Engineer: The target is the ssDNA binding protein from Wphvirus: MDKLISVVSNGEHGADKDKLNVEYYGNEDRVKFTVIEDIGNTFPYEKSTKLSYKQLEKFIYKLTKTTEKFREKLDDDTVSNGYISVKERFVKKNSRASLSVWASGGEIGIAVNPDNATCAVMFMTVDKAEDLTMQLIELAELLEGGN

The starting minibinder is: NEEDKELAAELIQQFKGLIAEGVKADRNLYAMADELQEYKETGSSDAKEILKILVDSGKRRASNYSEEIREFINNVQKFLDKLDN

The two are predicted to dock like this:
């Protein structure tokens, strides 16, 4: 594992420990997205999927557009922190798996479904989604330039 | 008496965890409401797919939340029983 990006949901109250991990494996030329649902004291519930470079670029584009559109709605609405719905979203599947990003319920949602049966879901603030976007762009640039 | 105060402190920590689970469940419900509204307005296939994701996750969250609520209430009952002895 040559690079790790980690985003903790950790809301204002500090108790939400759902997590997204993005792991680069240089020898595999793949990027692994893992969503972990922290469900109390039991075993963590998690799902993962691997993206090629092309799939990563497509996801970055969709995350960027979703995040930008959601930020625009937040800035235009003087009613803070409400249930702001953004109609722009990304749902993407390959033959058996999907990695989804959307904005609803006042936050950015990310879900991993590795087998078209069950998924793991986490939510993050728009600030965390913007930071994730920047880190993923840096990762994509590394992959583009290297072998 | 000091033991009782420590037990109360432990229950307060459990309550904070319970609130966090409630927040997660609420996020899921609000997201479902938003997607239902989108589907009503547009018939969006994307909204339908997100709803499937949210329902799957929501069932899991609701089950866990229900169990944690019961456990917390039972623990408070045990605490009250201990205080009465």
């Amino acid at each position: 594992m040559d690079k790790l990006i980690s985003v903790v949901s950790n809301g204002e109250h500090g108790a939400d420990k759902d997590k997204l991990n993005v792991e680069y494996y240089g020898n595999e030329d793949r990027v692994k997205f893992t969503v972990i649902e922290d469900i109390g004291n039991t075993f963590p519930y998690e799902k993962s999927t691997k993206l090629s470079y092309k799939q990563l670029e497509k996801f970055i584009y969709k995350l960027t557009k979703t995040t930008e559109k959601f930020r625009e709605k937040l800035d235009d609405d003087t009613v803070s922190n409400g249930y702001i719905s953004v109609k722009e979203r990304f749902v993407k599947k390959n033959s058996r798996a999907s990695l989804s990003v959307w904005a609803s319920g006042g936050e950015i949602g990310i879900a991993v479904n590795p087998d078209n049966a069950t998924c793991a879901v986490m939510f993050m603030t728009v600030d965390k989604a913007e930071d994730l976007t920047m880190q993923l762009i840096e990762l994509a640039e590394l992959l583009e330039g290297g072998n | 008496n000091e033991e009782d105060k420590e037990l109360a402190a432990e229950l307060i920590q459990q309550f904070k965890g319970l609130i966090a689970e409630g927040v997660k469940a609420d996020r899921n419900l609000y997201a479902m409401a938003d997607e239902l509204q989108e589907y009503k307005e547009t018939g969006s296939s994307d909204a339908k797919e997100i709803l499937k994701i949210l329902v799957d996750s929501g069932k899991r969250r609701a089950s866990n939340y229900s169990e944690e609520i019961r456990e917390f209430i039972n623990n408070v009952q045990k605490f009250l029983d201990k205080l009465d002895n």

Analyst: Every structure and outcome here is computed, with nothing measured in a lab.

Engineer: Is the binder's Arg60Glu variant an upgrade or a downgrade?

Analyst: A predicted downgrade. It reverses a charge on helix 3, but neither version has a reliable placement on the target, so contacts can't explain why. The start remains the parent.

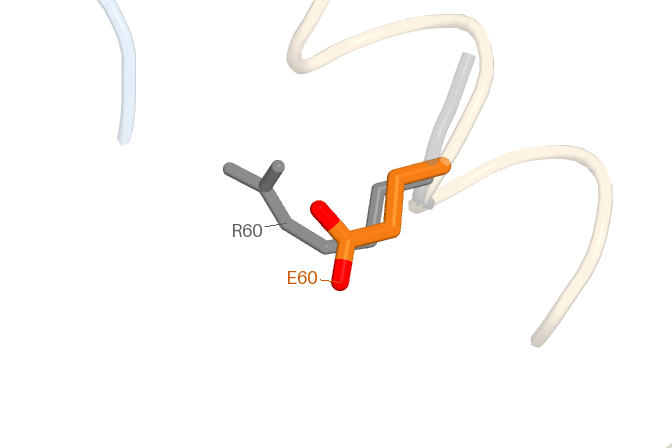
Arg60Glu, with the old side chain gray and the new orange; target residues, blue elsewhere, are too distant to draw. Only one of the repeated predictions is pictured each time, with dashes for its possible hydrogen bonds; some don't hold up in repeat predictions, and the text doesn't count them.

Engineer: Does Arg27Thr, on helix 2, raise, lower or preserve binding?

Analyst: It preserves predicted binding. A long, positive side chain becomes short and neutral, with neither version convincingly docked. The parent stays.

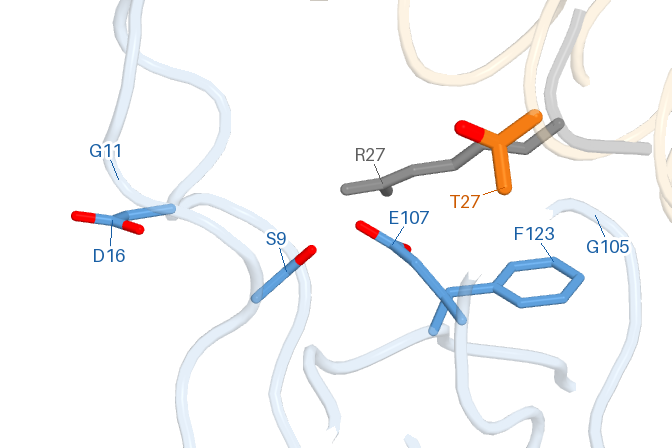
Arg27Thr with target Gly105, Glu107 and Phe123.

Engineer: Would Asn75Asp bind better or worse than the parent?

Analyst: About the same, as modelled, so it isn't kept. Helix 4 gains a negative charge, and the binder's placement remains uncertain.

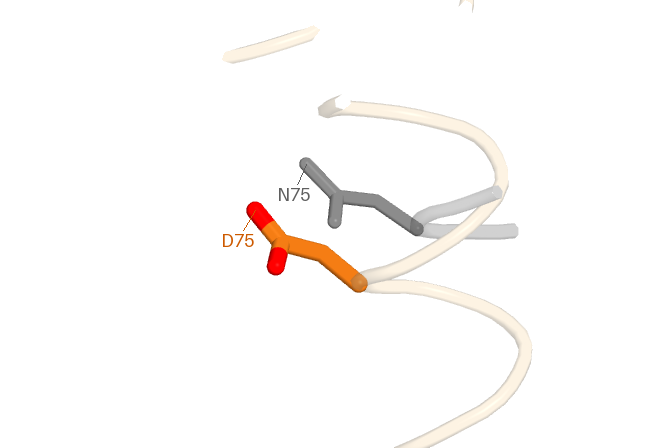
Asn75Asp, with no target residue nearby.

Engineer: Can Ala20Glu out-bind the parent?

Analyst: No, it's predicted to tie and is set aside. Adding a carboxylate to helix 1 still leaves no trustworthy contacts to interpret.

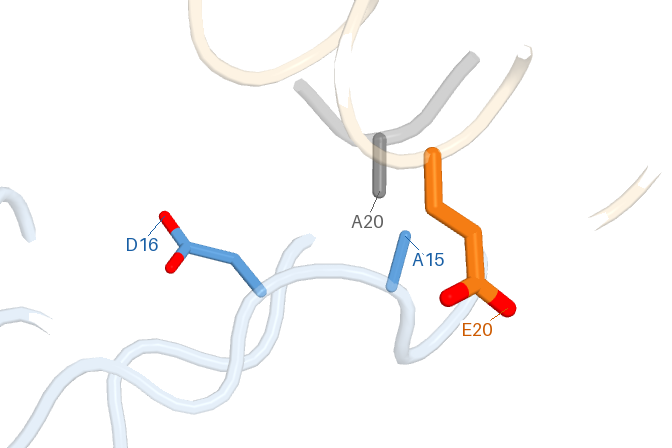
Ala20Glu with target Ala15 and Asp16.

Engineer: Frankly, is Asn64Tyr bad news for binding?

Analyst: No, good news: predicted binding rises sharply, and this becomes the parent. The binder now docks convincingly, with the helix 3 tyrosine grazing target Ala15 and Ile39. An aromatic ring may suit that nonpolar patch better than a small amide, though such light contact hardly explains the whole gain.

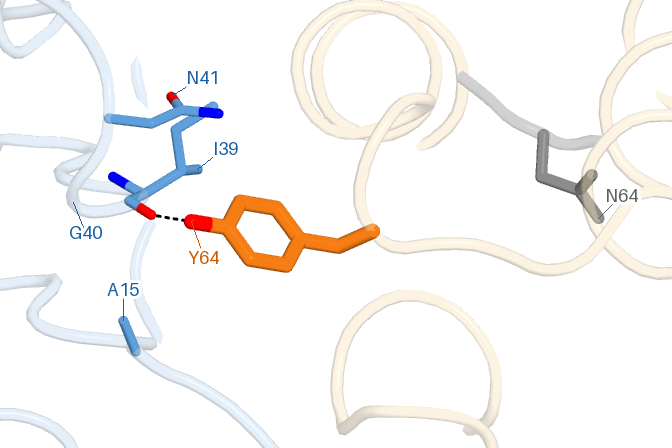
Asn64Tyr with target Ala15, Ile39, Gly40 and Asn41.

Engineer: Is Gln37Phe an upgrade or a downgrade?

Analyst: Neither; a sideways move in the predictions, and not kept. Both side chains rest against target Tyr83 from helix 2, so a ring apparently adds little.

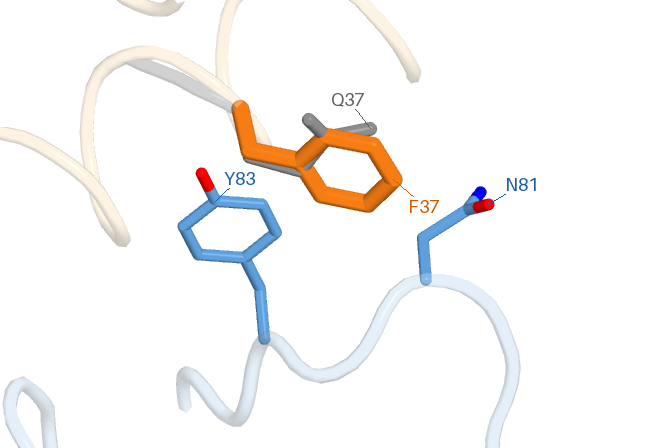
Gln37Phe with target Asn81 and Tyr83.

Engineer: On this parent, does Arg27Thr raise, lower or preserve binding?

Analyst: It raises predicted binding, and joins Asn64Tyr in the parent. Arginine had a salt bridge to target Glu12 and a hydrogen bond to the Gly105 backbone. Threonine gives those up, keeps the packing against target Glu107 and Phe123, and adds packing on Gly105 and a hydrogen bond to Glu107. The same edit was neutral earlier, which suggests its compact fit pays only once the binder is seated.

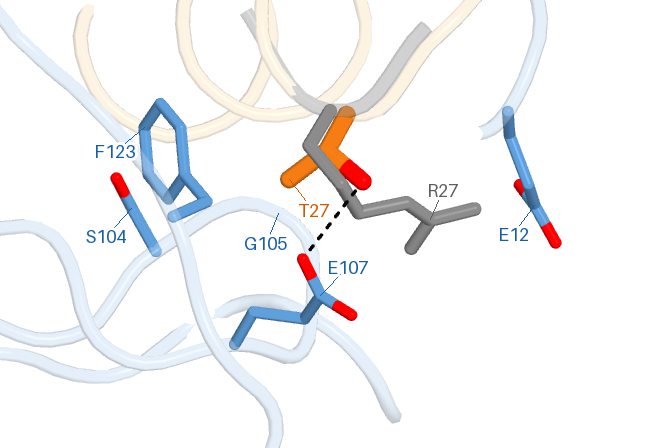
Arg27Thr with target Glu12, Gly105, Glu107 and Phe123.

Engineer: Would Ser57Ile bind better or worse than the parent?

Analyst: Far worse, by prediction. This helix 3 position trades a hydrogen bond with target Glu37 for contact with Val121. Binder Arg61 also stops packing against Glu37, and binder Asp46 loses its salt bridge to target Arg89. A bulky nonpolar group probably disrupts the polar network around Glu37, so serine stays.

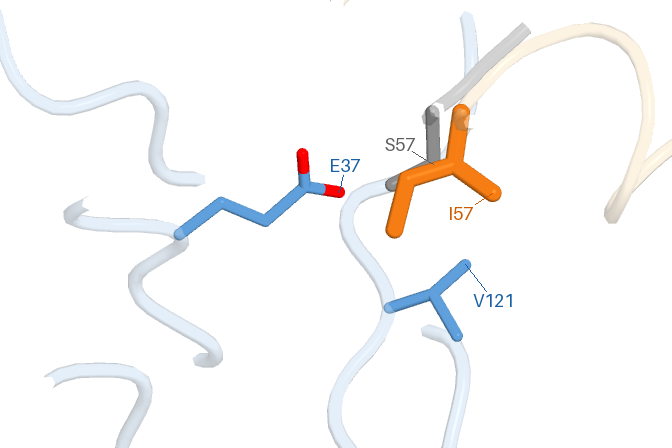
Ser57Ile with target Glu37 and Val121.

Engineer: Can Ile53Met, also on helix 3, out-bind the parent?

Analyst: No, the computed result is a tie. Methionine holds on to target Ala111 and Cys119 while exchanging Val121 for Trp102. Binder Ser57 picks up Val121, and binder Asp56 gains a hydrogen bond to the Cys119 backbone. This hydrophobic patch seems to accept either shape, and isoleucine stays.

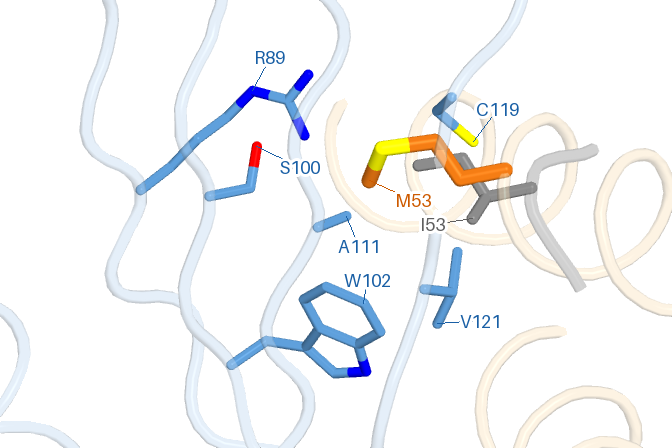
Ile53Met with target Trp102, Ala111, Cys119 and Val121.

Engineer: Is Tyr30Lys bad news?

Analyst: No, neutral news in the predictions, and not adopted. On helix 2, tyrosine only brushes target Gly105. Lysine sits more firmly against it, while binder Asp46 loses its bridge to target Arg89. Those changes may be minor or may cancel.

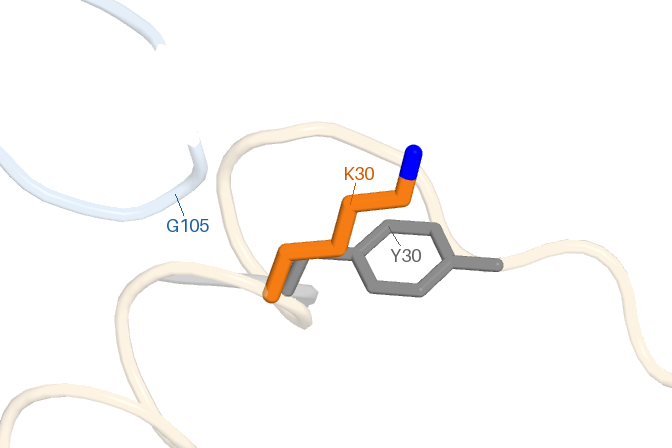
Tyr30Lys with target Gly105.

Engineer: Gln37Ile: upgrade or downgrade?

Analyst: Neither, as modelled, so glutamine stays. Isoleucine also leans on target Tyr83, and binder Asp34 gains a hydrogen bond to the backbone of target Ile84 without evident benefit. With three different side chains faring alike, this position looks permissive.

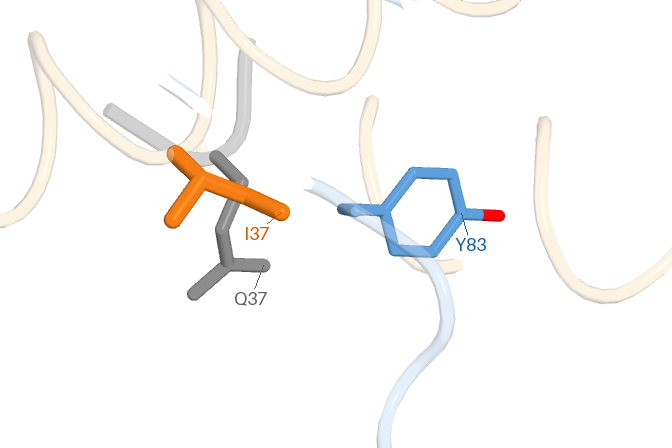
Gln37Ile with target Tyr83.

Engineer: Does Asp46Gln raise, lower or preserve binding?

Analyst: It's expected to preserve it, and the parent is unchanged. The salt bridge from helix 3 to target Arg89 gives way to glancing contact with Lys87 and Arg89. That bridge appears dispensable, so its loss probably doesn't account for the Ser57Ile result.

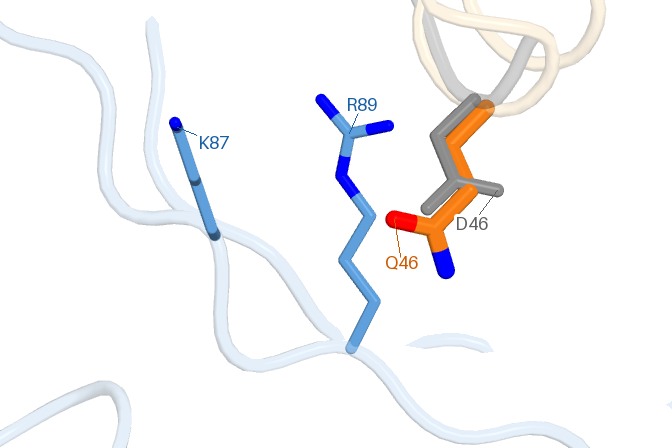
Asp46Gln with target Lys87 and Arg89.

Engineer: Would Arg60Met bind better or worse than the parent?

Analyst: Much worse, the prediction says, so it's dropped. Methionine still lies against target Tyr45 but loses arginine's salt bridge to Glu37 and hydrogen bond to the Cys119 backbone. Contact with target Val121 also shifts from binder Ile53 to Ser57. The positive, hydrogen-bonding tip seems to matter, which fits Arg60Glu too.

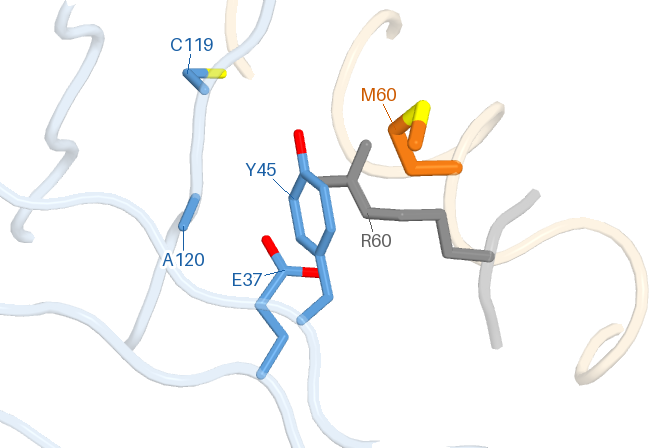
Arg60Met with target Glu37, Tyr45 and Cys119.

Engineer: Can the neighbouring Arg61Met out-bind the parent?

Analyst: No, it's predicted to fall far short and is discarded. Arginine forms salt bridges with target Asp18 and Glu37, packs against Glu37 and Ile39, and hydrogen-bonds to the Val121 backbone. With methionine, the binder has no dependable placement, suggesting that this charged network anchors it.

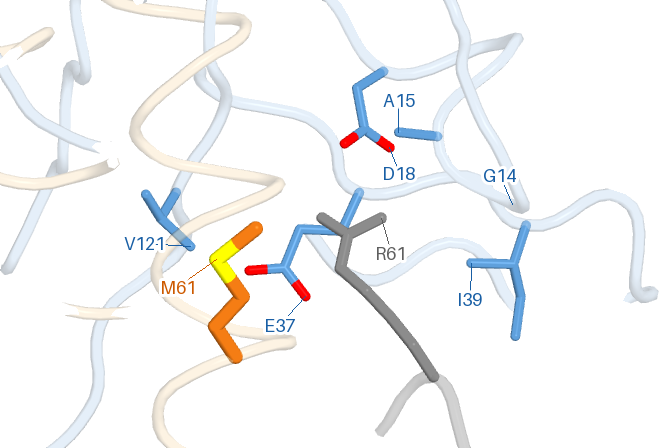
Arg61Met, overlaid on the parent's pose, with target Asp18, Glu37, Ile39 and Val121.

Engineer: Plainly, is Glu35Asp bad news?

Analyst: No, predicted binding holds level, and glutamate stays. The shorter acid on helix 2 loses packing against target Ser104 but keeps the hydrogen bond to it and the salt bridge to Lys87. Those polar links apparently suffice.

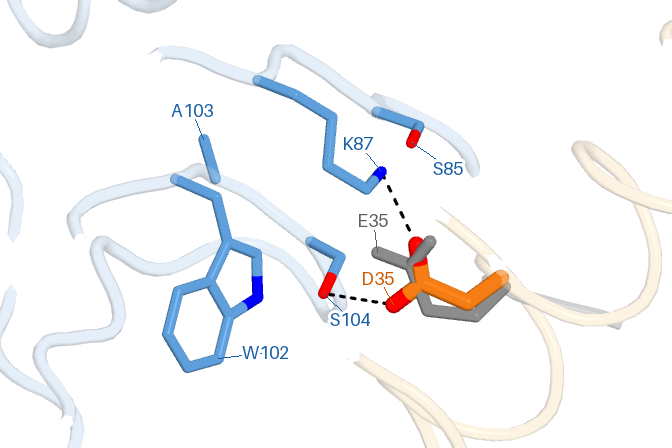
Glu35Asp with target Lys87 and Ser104.

Engineer: Is Asp26Gly an upgrade or a downgrade?

Analyst: A large predicted downgrade, so it's rejected. Aspartate, in the loop before helix 2, rests on target His13, and with glycine the docking becomes uncertain. Besides removing that contact, glycine may loosen the loop.

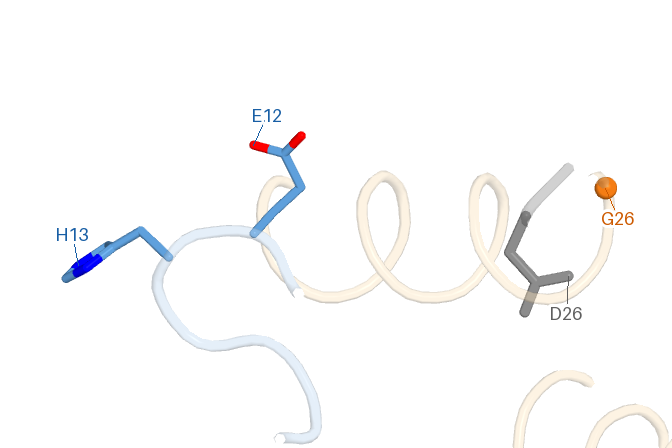
Asp26Gly with target Glu12 and His13.

Engineer: Does Asp34Glu raise, lower or preserve binding?

Analyst: It lowers modelled binding, so aspartate stays. Both acids sit against target Tyr83 and Ser104 and hydrogen-bond to the Gly105 backbone. However, binder Gln37 loses its packing on Tyr83, and binder Asp46 its bridge to target Arg89. The extra length may nudge helix 2 out of position.

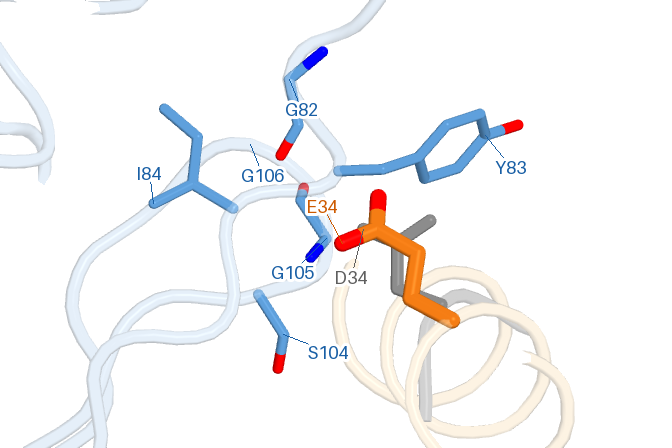
Asp34Glu with target Tyr83, Ser104 and Gly105.

Engineer: Would Ala31Val bind better or worse than the parent?

Analyst: Far worse in the predictions, and it isn't kept. Either residue meets target Ser104 and Phe123 from helix 2. With valine, binder Leu54 gains contact with target Val121, but binder Gln37 and Ile53 come away from target Tyr83 and Ala111, respectively. The branched side chain probably wedges a close-fitting surface apart.

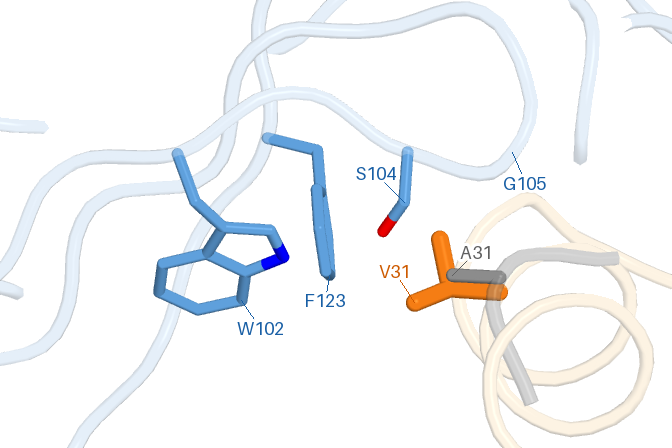
Ala31Val with target Trp102, Ser104 and Phe123.

Engineer: Which design is best overall?

Analyst: The one with Asn64Tyr and Arg27Thr, which has a confidently modelled interface and is predicted to bind far better than the start: NEEDKELAAELIQQFKGLIAEGVKADTNLYAMADELQEYKETGSSDAKEILKILVDSGKRRASYYSEEIREFINNVQKFLDKLDN

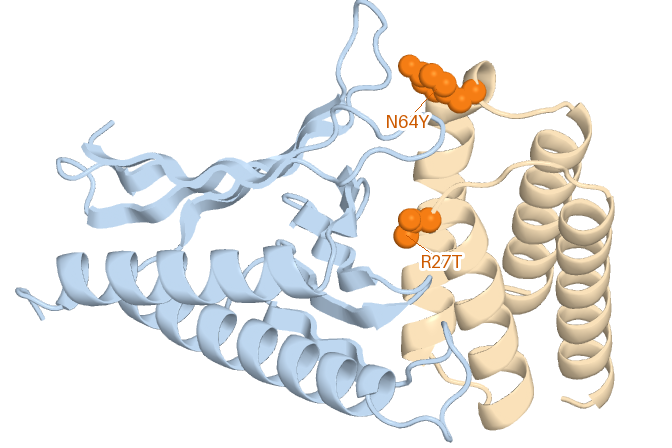
The final complex, with the target pale blue, the binder pale orange, and the Arg27Thr and Asn64Tyr side chains as orange spheres.

Engineer: What does this target want from a binder?

Analyst: The predictions favor helices 2 and 3 lying against the target's strands and adjoining loops. On helix 3, they favor arginines at 60 and 61 and a small polar serine at 57, all engaging target Glu37. They also favor tyrosine at 64, which in the final design packs against target Gly14 and Ile39 and hydrogen-bonds to the Ile39 backbone. Binder Ile50, Ile53 and Leu54 cover the hydrophobic patch around target Trp102, Val121 and Phe123, though only 53 is varied here.

On helix 2, the preference is for threonine at 27 alongside Tyr64, a tiny alanine at 31, a short aspartate at 34, and either acid at 35 facing target Lys87. Binder positions 30, 37 and 46 tolerate the edits tried, without gain. The predictions argue against removing the positive charge at 60 or 61, adding bulk at 31, 34 or 57, and replacing the loop's Asp26 with glycine.